Amino acid replacements in an antibody Fv designed against Cas1

The target was the bacterial CRISPR-associated endonuclease Cas1: MIKRIVEVSQAGTFLSVKLGQLVVRRDGQAVGQVPCEDIGVLLVDHTGVTYTHSVLTTLLEHGAAVVICNGQHHPAGMLMPMEGNSVQT

The starting Fv, numbered sequentially along each chain, was: VH: QVQLQESGPGLVKPSQTLSLTCTVSGYSNSRGSGVNWIRQHPGKGLEWIGYITYSGRKLYNPSLKSRVTISRDTSKNQFSLKLSSVTAADTAVYYCARVERLTIYWGQGTLVTVSS VL: DVVMTQSPLSLPVTLGQPASISCRSSQSLSDIFGRNSLEWFQQRPGQSPRLLIYGVSNRASGVPDRFSGSGSGTDFTLKISRVEAEDVGVYYCYQNAFSPETFGQGTKLEIK

Here is the predicted structure of the unmutated complex.
């Protein structure tokens, strides 16, 4: 089963985890959600996107990568899992 | 709108396997949503057990991982929890819960008592 | 794991009087963006928990303005300015700043 690529590219977007779901929030409203286990790559493509530490650790512990883009919308760096999902959980 | 209903035996003997089912209704299957299992011990707070996605991916609380299995019925909108080798310490109200946007939809809860 | 500790665990209150529930986390919930990811849930007798407050101080839809949340870092407070009969139940704090997400042990509010 192929994991999803989730792209977040709008200013003012806040990412958090709630009971295993990545919750995408803007202006106090949930505008999307995806189970963290279904995400293979989180692409953060706006400098105005914020997130909790739990987003990063939950995704990495489940084998997902996090790609951070610069203001020119080019990948600037990547966070990669250190170990496989089943070992860390 | 979304409704969750737990079902299963209310009494389980020590060393046996606790087995519960969560039926989700009122909303069609969504790629983004699955089910969490959470329990509430008598006189204590809530403890997260784990979750399963609609795609079948799972994550368990490390303290329960060796004893817990969460699964999904591929033909139905149903999810199951199995907890093996139970003791009196596993007596709790068991909930299934589903996040929709900012809202958490909880089942009504089912009390499982572990006793001889 | 981040441990969430509530006090008091039992809170008898006279109708119409204020109530205050404390929640302390074992580590700061403040993130690099200045947010504290701390929520409060209310569980009325015989009902499932419902979201009351998110982001420390923001009331969820349909929550009366007599409920308010405050705090930062490791210390958080839920206040009810005037307790009504419908406020009887158990209140939980919850953090989703760090994995795994964790709940407090609950505070039972009851009318004396």
């Amino acid at each position: 089963m192929i994991k999803r690529i989730v792209e977040v590219s709008q200013a003012g977007t806040f990412l958090s985890v709630k009971l295993g779901q990545l919750v995408v929030r803007r202006d106090g409203q949930a505008v999307g959600q995806v189970p963290c286990e279904d995400i293979g790559v989180l692409l953060v493509d706006h400098t105005g996107v914020t997130y909790t530490h739990s987003v990063l650790t939950t995704l990495l512990e489940h084998g997902a990568a996090v790609v951070i883009c610069n203001g020119q919308h080019h990948p600037a760096g990547m966070l990669m899992p250190m170990e496989g999902n089943s070992v860390q959980t | 709108q979304v409704q969750l209903q737990e079902s299963g035996p209310g009494l389980v003997k020590p060393s046996q396997t606790l087995s519960l089912t969560c039926t989700v209704s009122g909303y069609s299957n969504s790629r983004g949503s699955g089910v969490n299992w959470i329990r509430q011990h008598p006189g204590k707070g809530l403890e997260w057990i784990g979750y399963i996605t609609y795609s079948g991916r799972k994550l368990y609380n490390p303290s329960l991982k060796s004893r817990v299995t969460i699964s999904r019925d591929t033909s139905k909108n149903q999810f199951s929890l199995k907890l093996s080798s139970v003791t009196a310490a596993d007596t709790a109200v068991y909930y299934c819960a589903r996040v929709e946007r900012l809202t958490i939809y909880w089942g009504q809860g089912t009390l499982v008592t572990v006793s001889s | 794991d981040v441990v969430m500790t509530q006090s008091p665990l039992s809170l008898p209150v006279t109708l119409g009087q204020p109530a205050s529930i404390s929640c302390r986390s074992s580590q700061s919930l403040s993130d690099i963006f200045g947010r504290n990811s701390l929520e409060w849930f209310q569980q009325r007798p015989g009902q499932s928990p419902r979201l009351l407050i998110y982001g420390v101080s923001n009331r969820a839809s349909g929550v009366p303005d007599r409920f308010s949340g405050s705090g930062s870092g490791t210390d958080f407070t839920l206040k009810i300015s005037r307790v009504e009969a419908e406020d009887v139940g158990v209140y939980y704090c919850y953090q989703n700043a760090f994995s795994p997400e964790t709940f407090g042990q609950g505070t039972k509010l009851e009318i004396k």

Nothing was measured experimentally; all structures and outcomes were computed predictions.

(1) The first mutant combined VH T53S and L59K in CDR-H2 with VL F33G in CDR-L1. VH Thr53 had grazed target Pro35, Glu37 and Asp38, VH Leu59 had rested on target His62, and VL Phe33 on target Thr50 and Tyr51. The calculation disfavored it relative to the parent sequence, the best design so far. No reliable complex emerged, possibly because hydrophobic packing was lost.

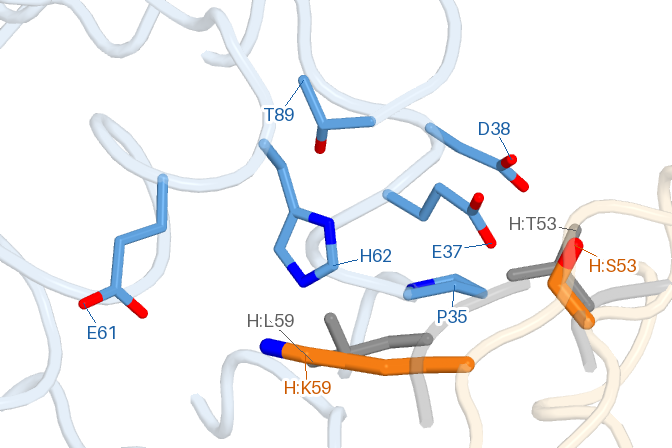
VH T53S and L59K (old side chains gray, new orange) near target Pro35, Glu37, Asp38 and His62 (blue). Here and below, any dashes link polar atoms that lie close in one sampled model; the discussion ignores those that don't recur across predictions.

(2) In CDR-H1, VH G32R and G34V replaced a glycine without stable contacts and one that brushed target Gln21. By the model, binding was about equally likely, and the parent sequence was kept. VH Val34 packed against target Gln21 and Pro35, and VH Arg57 against target Asp38, without evident net benefit.

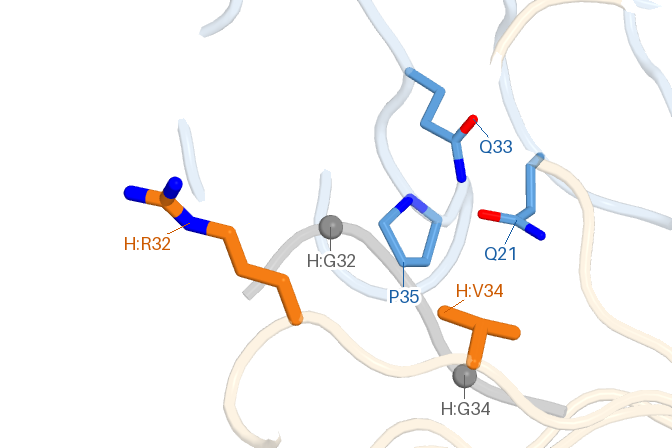
VH G34V and G32R with target Gln21, Gln33 and Pro35.

(3) VH T53S and L59K, near target Glu37 and His62 respectively, were next joined by VH R31G, at a noncontacting CDR-H1 position. This mutant was less likely to bind, by the model, and its placement was uncertain. Since VL Phe33 was intact, suspicion fell on one or both of the recurring replacements.

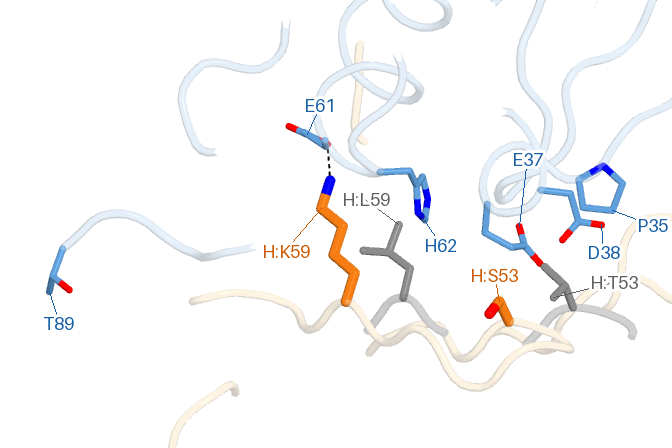
VH T53S and L59K with target Pro35, Glu37, Asp38 and His62.

(4) VH S33G, L59R and A97L replaced, respectively, a hydrogen-bond partner of target Gln33, the leucine against target His62, and an alanine without lasting contacts. The calculation strongly disfavored the combination and gave no dependable structure. Both lysine and arginine at VH 59 had now accompanied setbacks, suggesting that leucine suited the site better, although neither was tested alone.

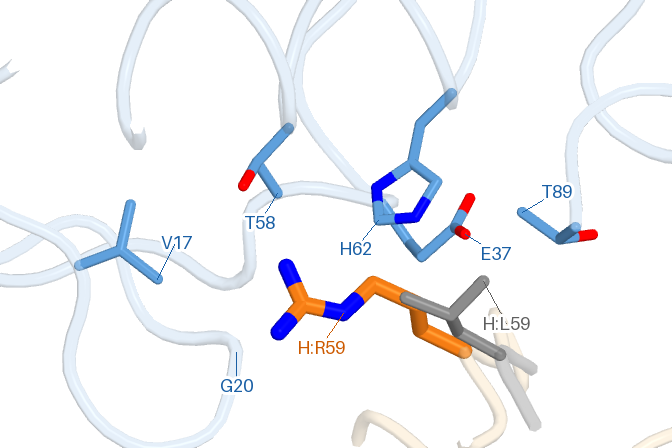
VH L59R, overlaid on the parent pose, with target Gly20, Glu37 and His62.

(5) VL E39D (CDR-L1) and E101R (CDR-L3) altered two glutamates at target Lys18. The first had formed a salt bridge with it; the second had lain against it and hydrogen-bonded to the target Leu19 backbone. Modelled binding became far less likely. The geometry was unresolved, but shortening one acid and reversing the other's charge plausibly spoiled the lysine's acidic surroundings.

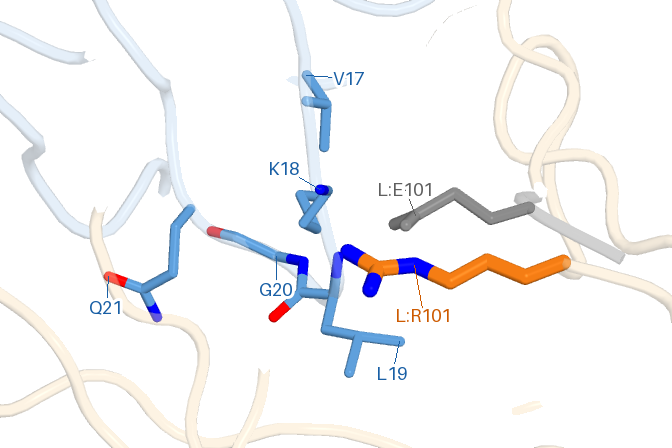
VL E101R, overlaid on the parent pose, with target Lys18, Leu19 and Gly20.

(6) VH R31Y and G32K, at noncontacting positions, accompanied VL S99D, which replaced a CDR-L3 serine hydrogen-bonded to target Thr58. The mutant was disfavored by the calculation and could not be placed reliably. A carboxylate may have suited this target helix less well than a small neutral hydroxyl.

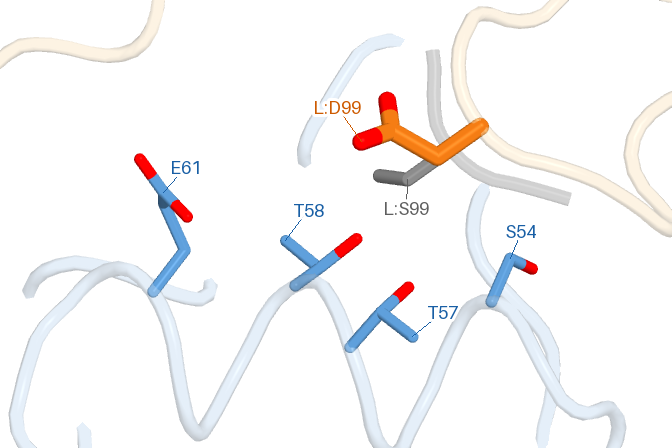
VL S99D with target Ser54, Thr57, Thr58 and Glu61.

(7) VH Y51H and L102Y were combined with VL E101I. VH Tyr51 had hydrogen-bonded to the target backbone at Gly20 and Glu37, VH Leu102 had packed against target Arg25 and Ala30, and VL Glu101 had engaged target Lys18 and Leu19. By the model, this mutant was much less likely to bind. Its contacts were uncertain; losing VL Glu101, as in mutant 5, was one possible cause.

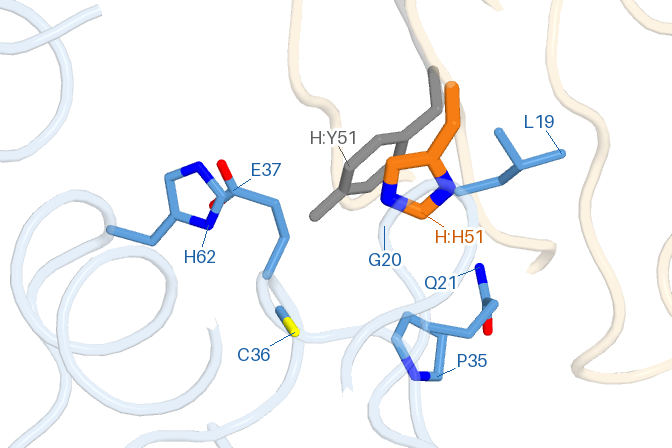
VH Y51H, overlaid on the parent pose, with target Leu19, Gly20 and Glu37.

(8) This mutant carried VH S33K and K58Q with VL N96T. VH Ser33 had hydrogen-bonded to target Gln33, VH Lys58 had skimmed target Glu37, and VL Asn96 had bonded to target Ser54 and the Val17 backbone. The calculation weighed heavily against it. No trustworthy arrangement was found; the shorter, branched threonine might not have reached the target backbone.

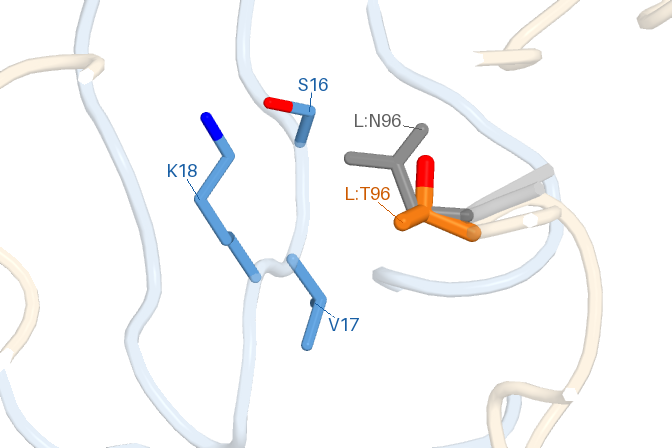
VL N96T with target Ser16, Val17 and Lys18.

(9) VH N36A removed an amide that touched target Leu19 and bonded to its backbone, while VL R35L removed an arginine that lay on target Phe14 and bonded to Thr50. Binding was predicted to be less likely. The complex was poorly defined, perhaps because neither new side chain could form hydrogen bonds.

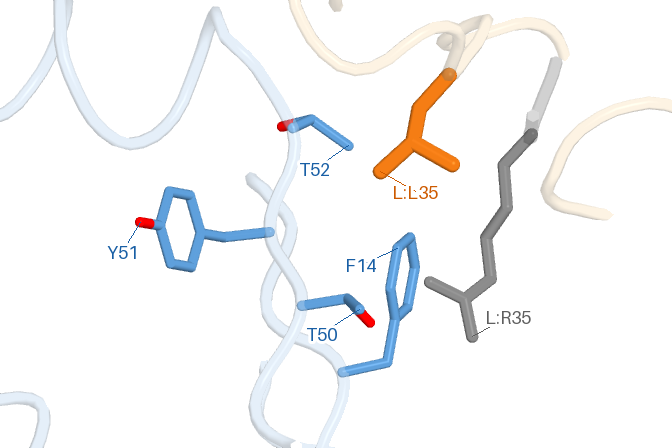
VL R35L with target Phe14 and Thr50.

(10) VH S55M and E100Y were introduced with VL D31I. VH Ser55 had contacted target Met1 and hydrogen-bonded to Asp38; VH Glu100 had only grazed target Gln33, and VL Asp31 target Tyr51 and Thr52. The set was strongly disfavored by the calculation, with no settled binding mode. Three hydrophobic replacements may have matched these largely polar surroundings poorly.

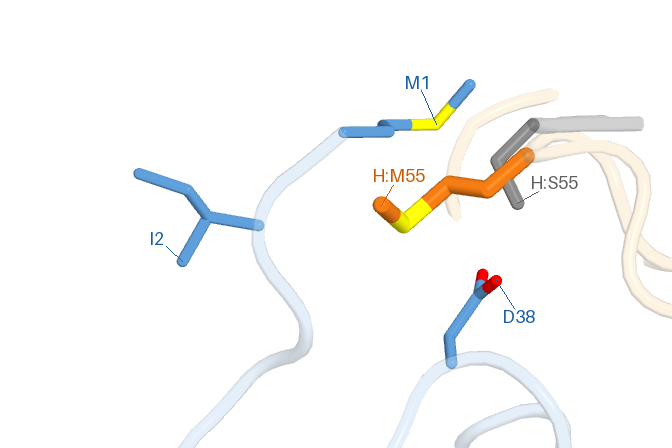
VH S55M, overlaid on the parent pose, with target Met1 and Asp38.

(11) VH R31V, at a noncontacting position, came with VL F33Y and R35I, where the original CDR-L1 residues had covered target Phe14, Thr50 and Tyr51. The model rated binding far less likely and left the interface undetermined. As in mutant 9, loss of VL Arg35 may have contributed.

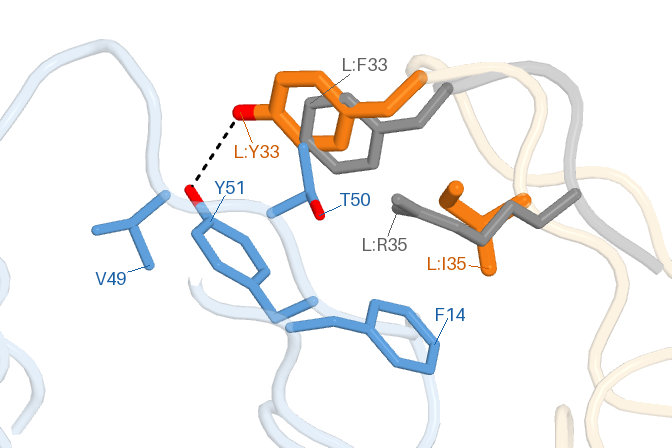
VL F33Y and R35I with target Phe14, Thr50 and Tyr51.

(12) VH T53S, at the threonine grazing target Pro35, Glu37 and Asp38, was combined with VH R101G and T103D in CDR-H3. VH Arg101 had contacted target Ala30 and Gln33, whereas VH Thr103 had no stable partner. Favored by the calculation, this mutant became the parent sequence. VH Ser53 hydrogen-bonded to target Glu37, VH Gly101 kept the main-chain bond to target Gln33, and VL Glu101 gained packing against target Leu19, although VH Ser55 lost its bond to target Asp38. The arginine side chain thus appeared dispensable, and VH L59K became the likelier liability in mutants 1 and 3.

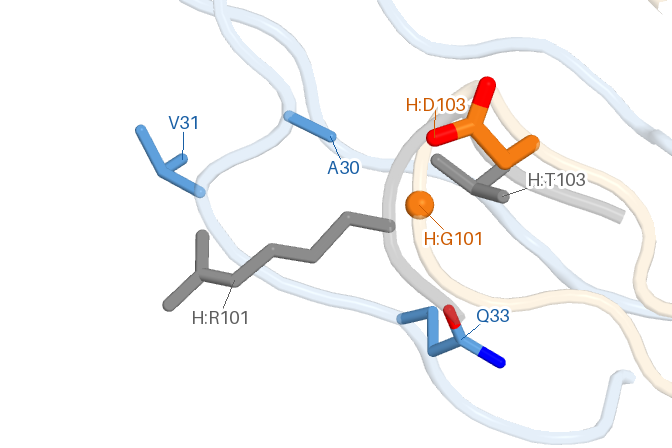
VH R101G and T103D with target Ala30 and Gln33.

(13) VH G32R and G34V, at glycines now lacking stable contacts, returned alongside VH K58T, whose lysine had lightly touched target Glu37, Gln88 and Thr89. The mutant was more likely to bind, by the model, and was carried forward. VH Val34 again met target Gln21 and Pro35, while VH Thr58 brushed only target Glu37. VH Tyr51 regained its bonds to the target backbone, and VH Asn36 lost its own. Because the glycine replacements had been neutral in mutant 2, the gain probably involved VH K58T or the altered background.

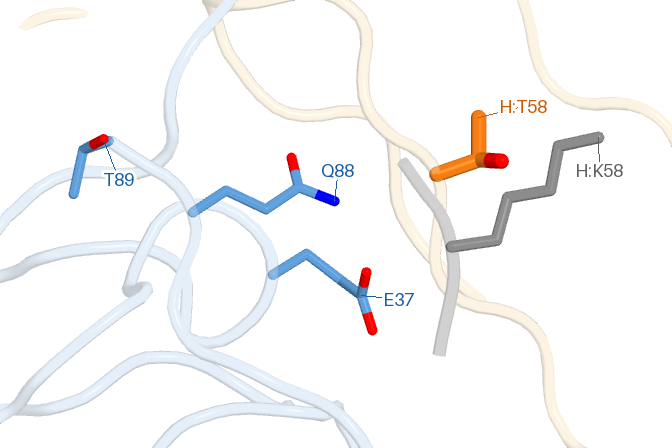
VH K58T with target Glu37, Gln88 and Thr89.

(14) VH R31N changed a noncontacting residue, and VH Y51N replaced the CDR-H2 tyrosine lying across target Leu19, Gly20, Pro35 and Glu37. The calculation favored the pair, and both entered the parent sequence. VH Asn51 hydrogen-bonded to the target Leu19 backbone, while framework VH Ile38 and Trp48 gained packing against target Leu19 and Gly20, respectively. The smaller side chain may have let this target loop settle closer.

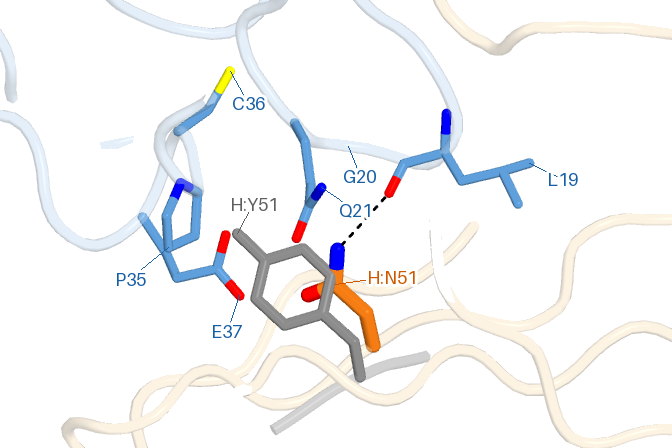
VH Y51N with target Leu19, Gly20, Pro35 and Glu37.

(15) The reversion VH N51Y, at the asparagine bonded to target Leu19, was combined with VL I32S and F98Y. VL Ile32 had lacked stable contacts, and VL Phe98 had rested on target His53. Predicted binding became much less likely, so the parent sequence was retained. VL Tyr98 still met target His53, and VH Tyr51 recovered its broad packing, but the bond to target Leu19 was gone and VH Ser53 lost packing against target Glu37. This supported a preference for asparagine at VH 51, although the VL replacements could have contributed.

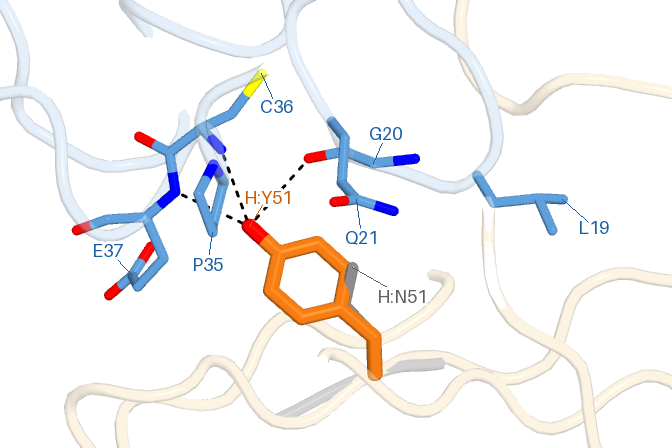
VH N51Y with target Leu19, Gly20, Pro35 and Glu37.

Mutant 14 was the best overall, with a confidently predicted interface, and was strongly favored over the starting Fv. It carried VH R31N, G32R, G34V, Y51N, T53S, K58T, R101G and T103D: VH: QVQLQESGPGLVKPSQTLSLTCTVSGYSNSNRSVVNWIRQHPGKGLEWIGNISYSGRTLYNPSLKSRVTISRDTSKNQFSLKLSSVTAADTAVYYCARVEGLDIYWGQGTLVTVSS VL: DVVMTQSPLSLPVTLGQPASISCRSSQSLSDIFGRNSLEWFQQRPGQSPRLLIYGVSNRASGVPDRFSGSGSGTDFTLKISRVEAEDVGVYYCYQNAFSPETFGQGTKLEIK

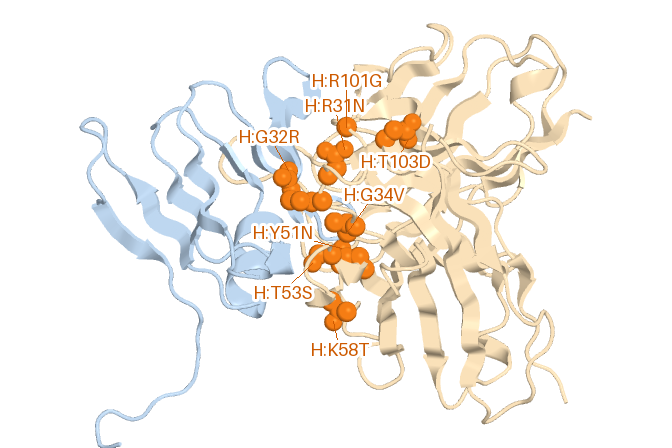
The final complex, with the target pale blue, the Fv pale orange and side chains differing from the start as orange spheres.

Overall, the predictions favored a binder that enclosed target Lys18, Leu19 and Gly20. This involved glutamates at VL 39 and 101 beside the lysine, hydrophobic side chains at VH 38, 48, 99 and 104 around the leucine, and a compact amide at VH 51 reaching the backbone. Around target Glu37 and Asp38, the favored design placed small hydroxyls at VH 53 and 55, a salt-bridging arginine at VH 57 and leucine at VH 59. VL Phe33 and Arg35 covered the target Phe14, Thr50 and Tyr51 patch, while neutral, polar VL Asn96 and Ser99 supplied hydrogen bonds. Although only combined replacements were tested, the predictions argued against a positive charge at VH 59, a bulky ring at VH 51, an aliphatic residue at VL 35, and disturbing the VL glutamates around target Lys18.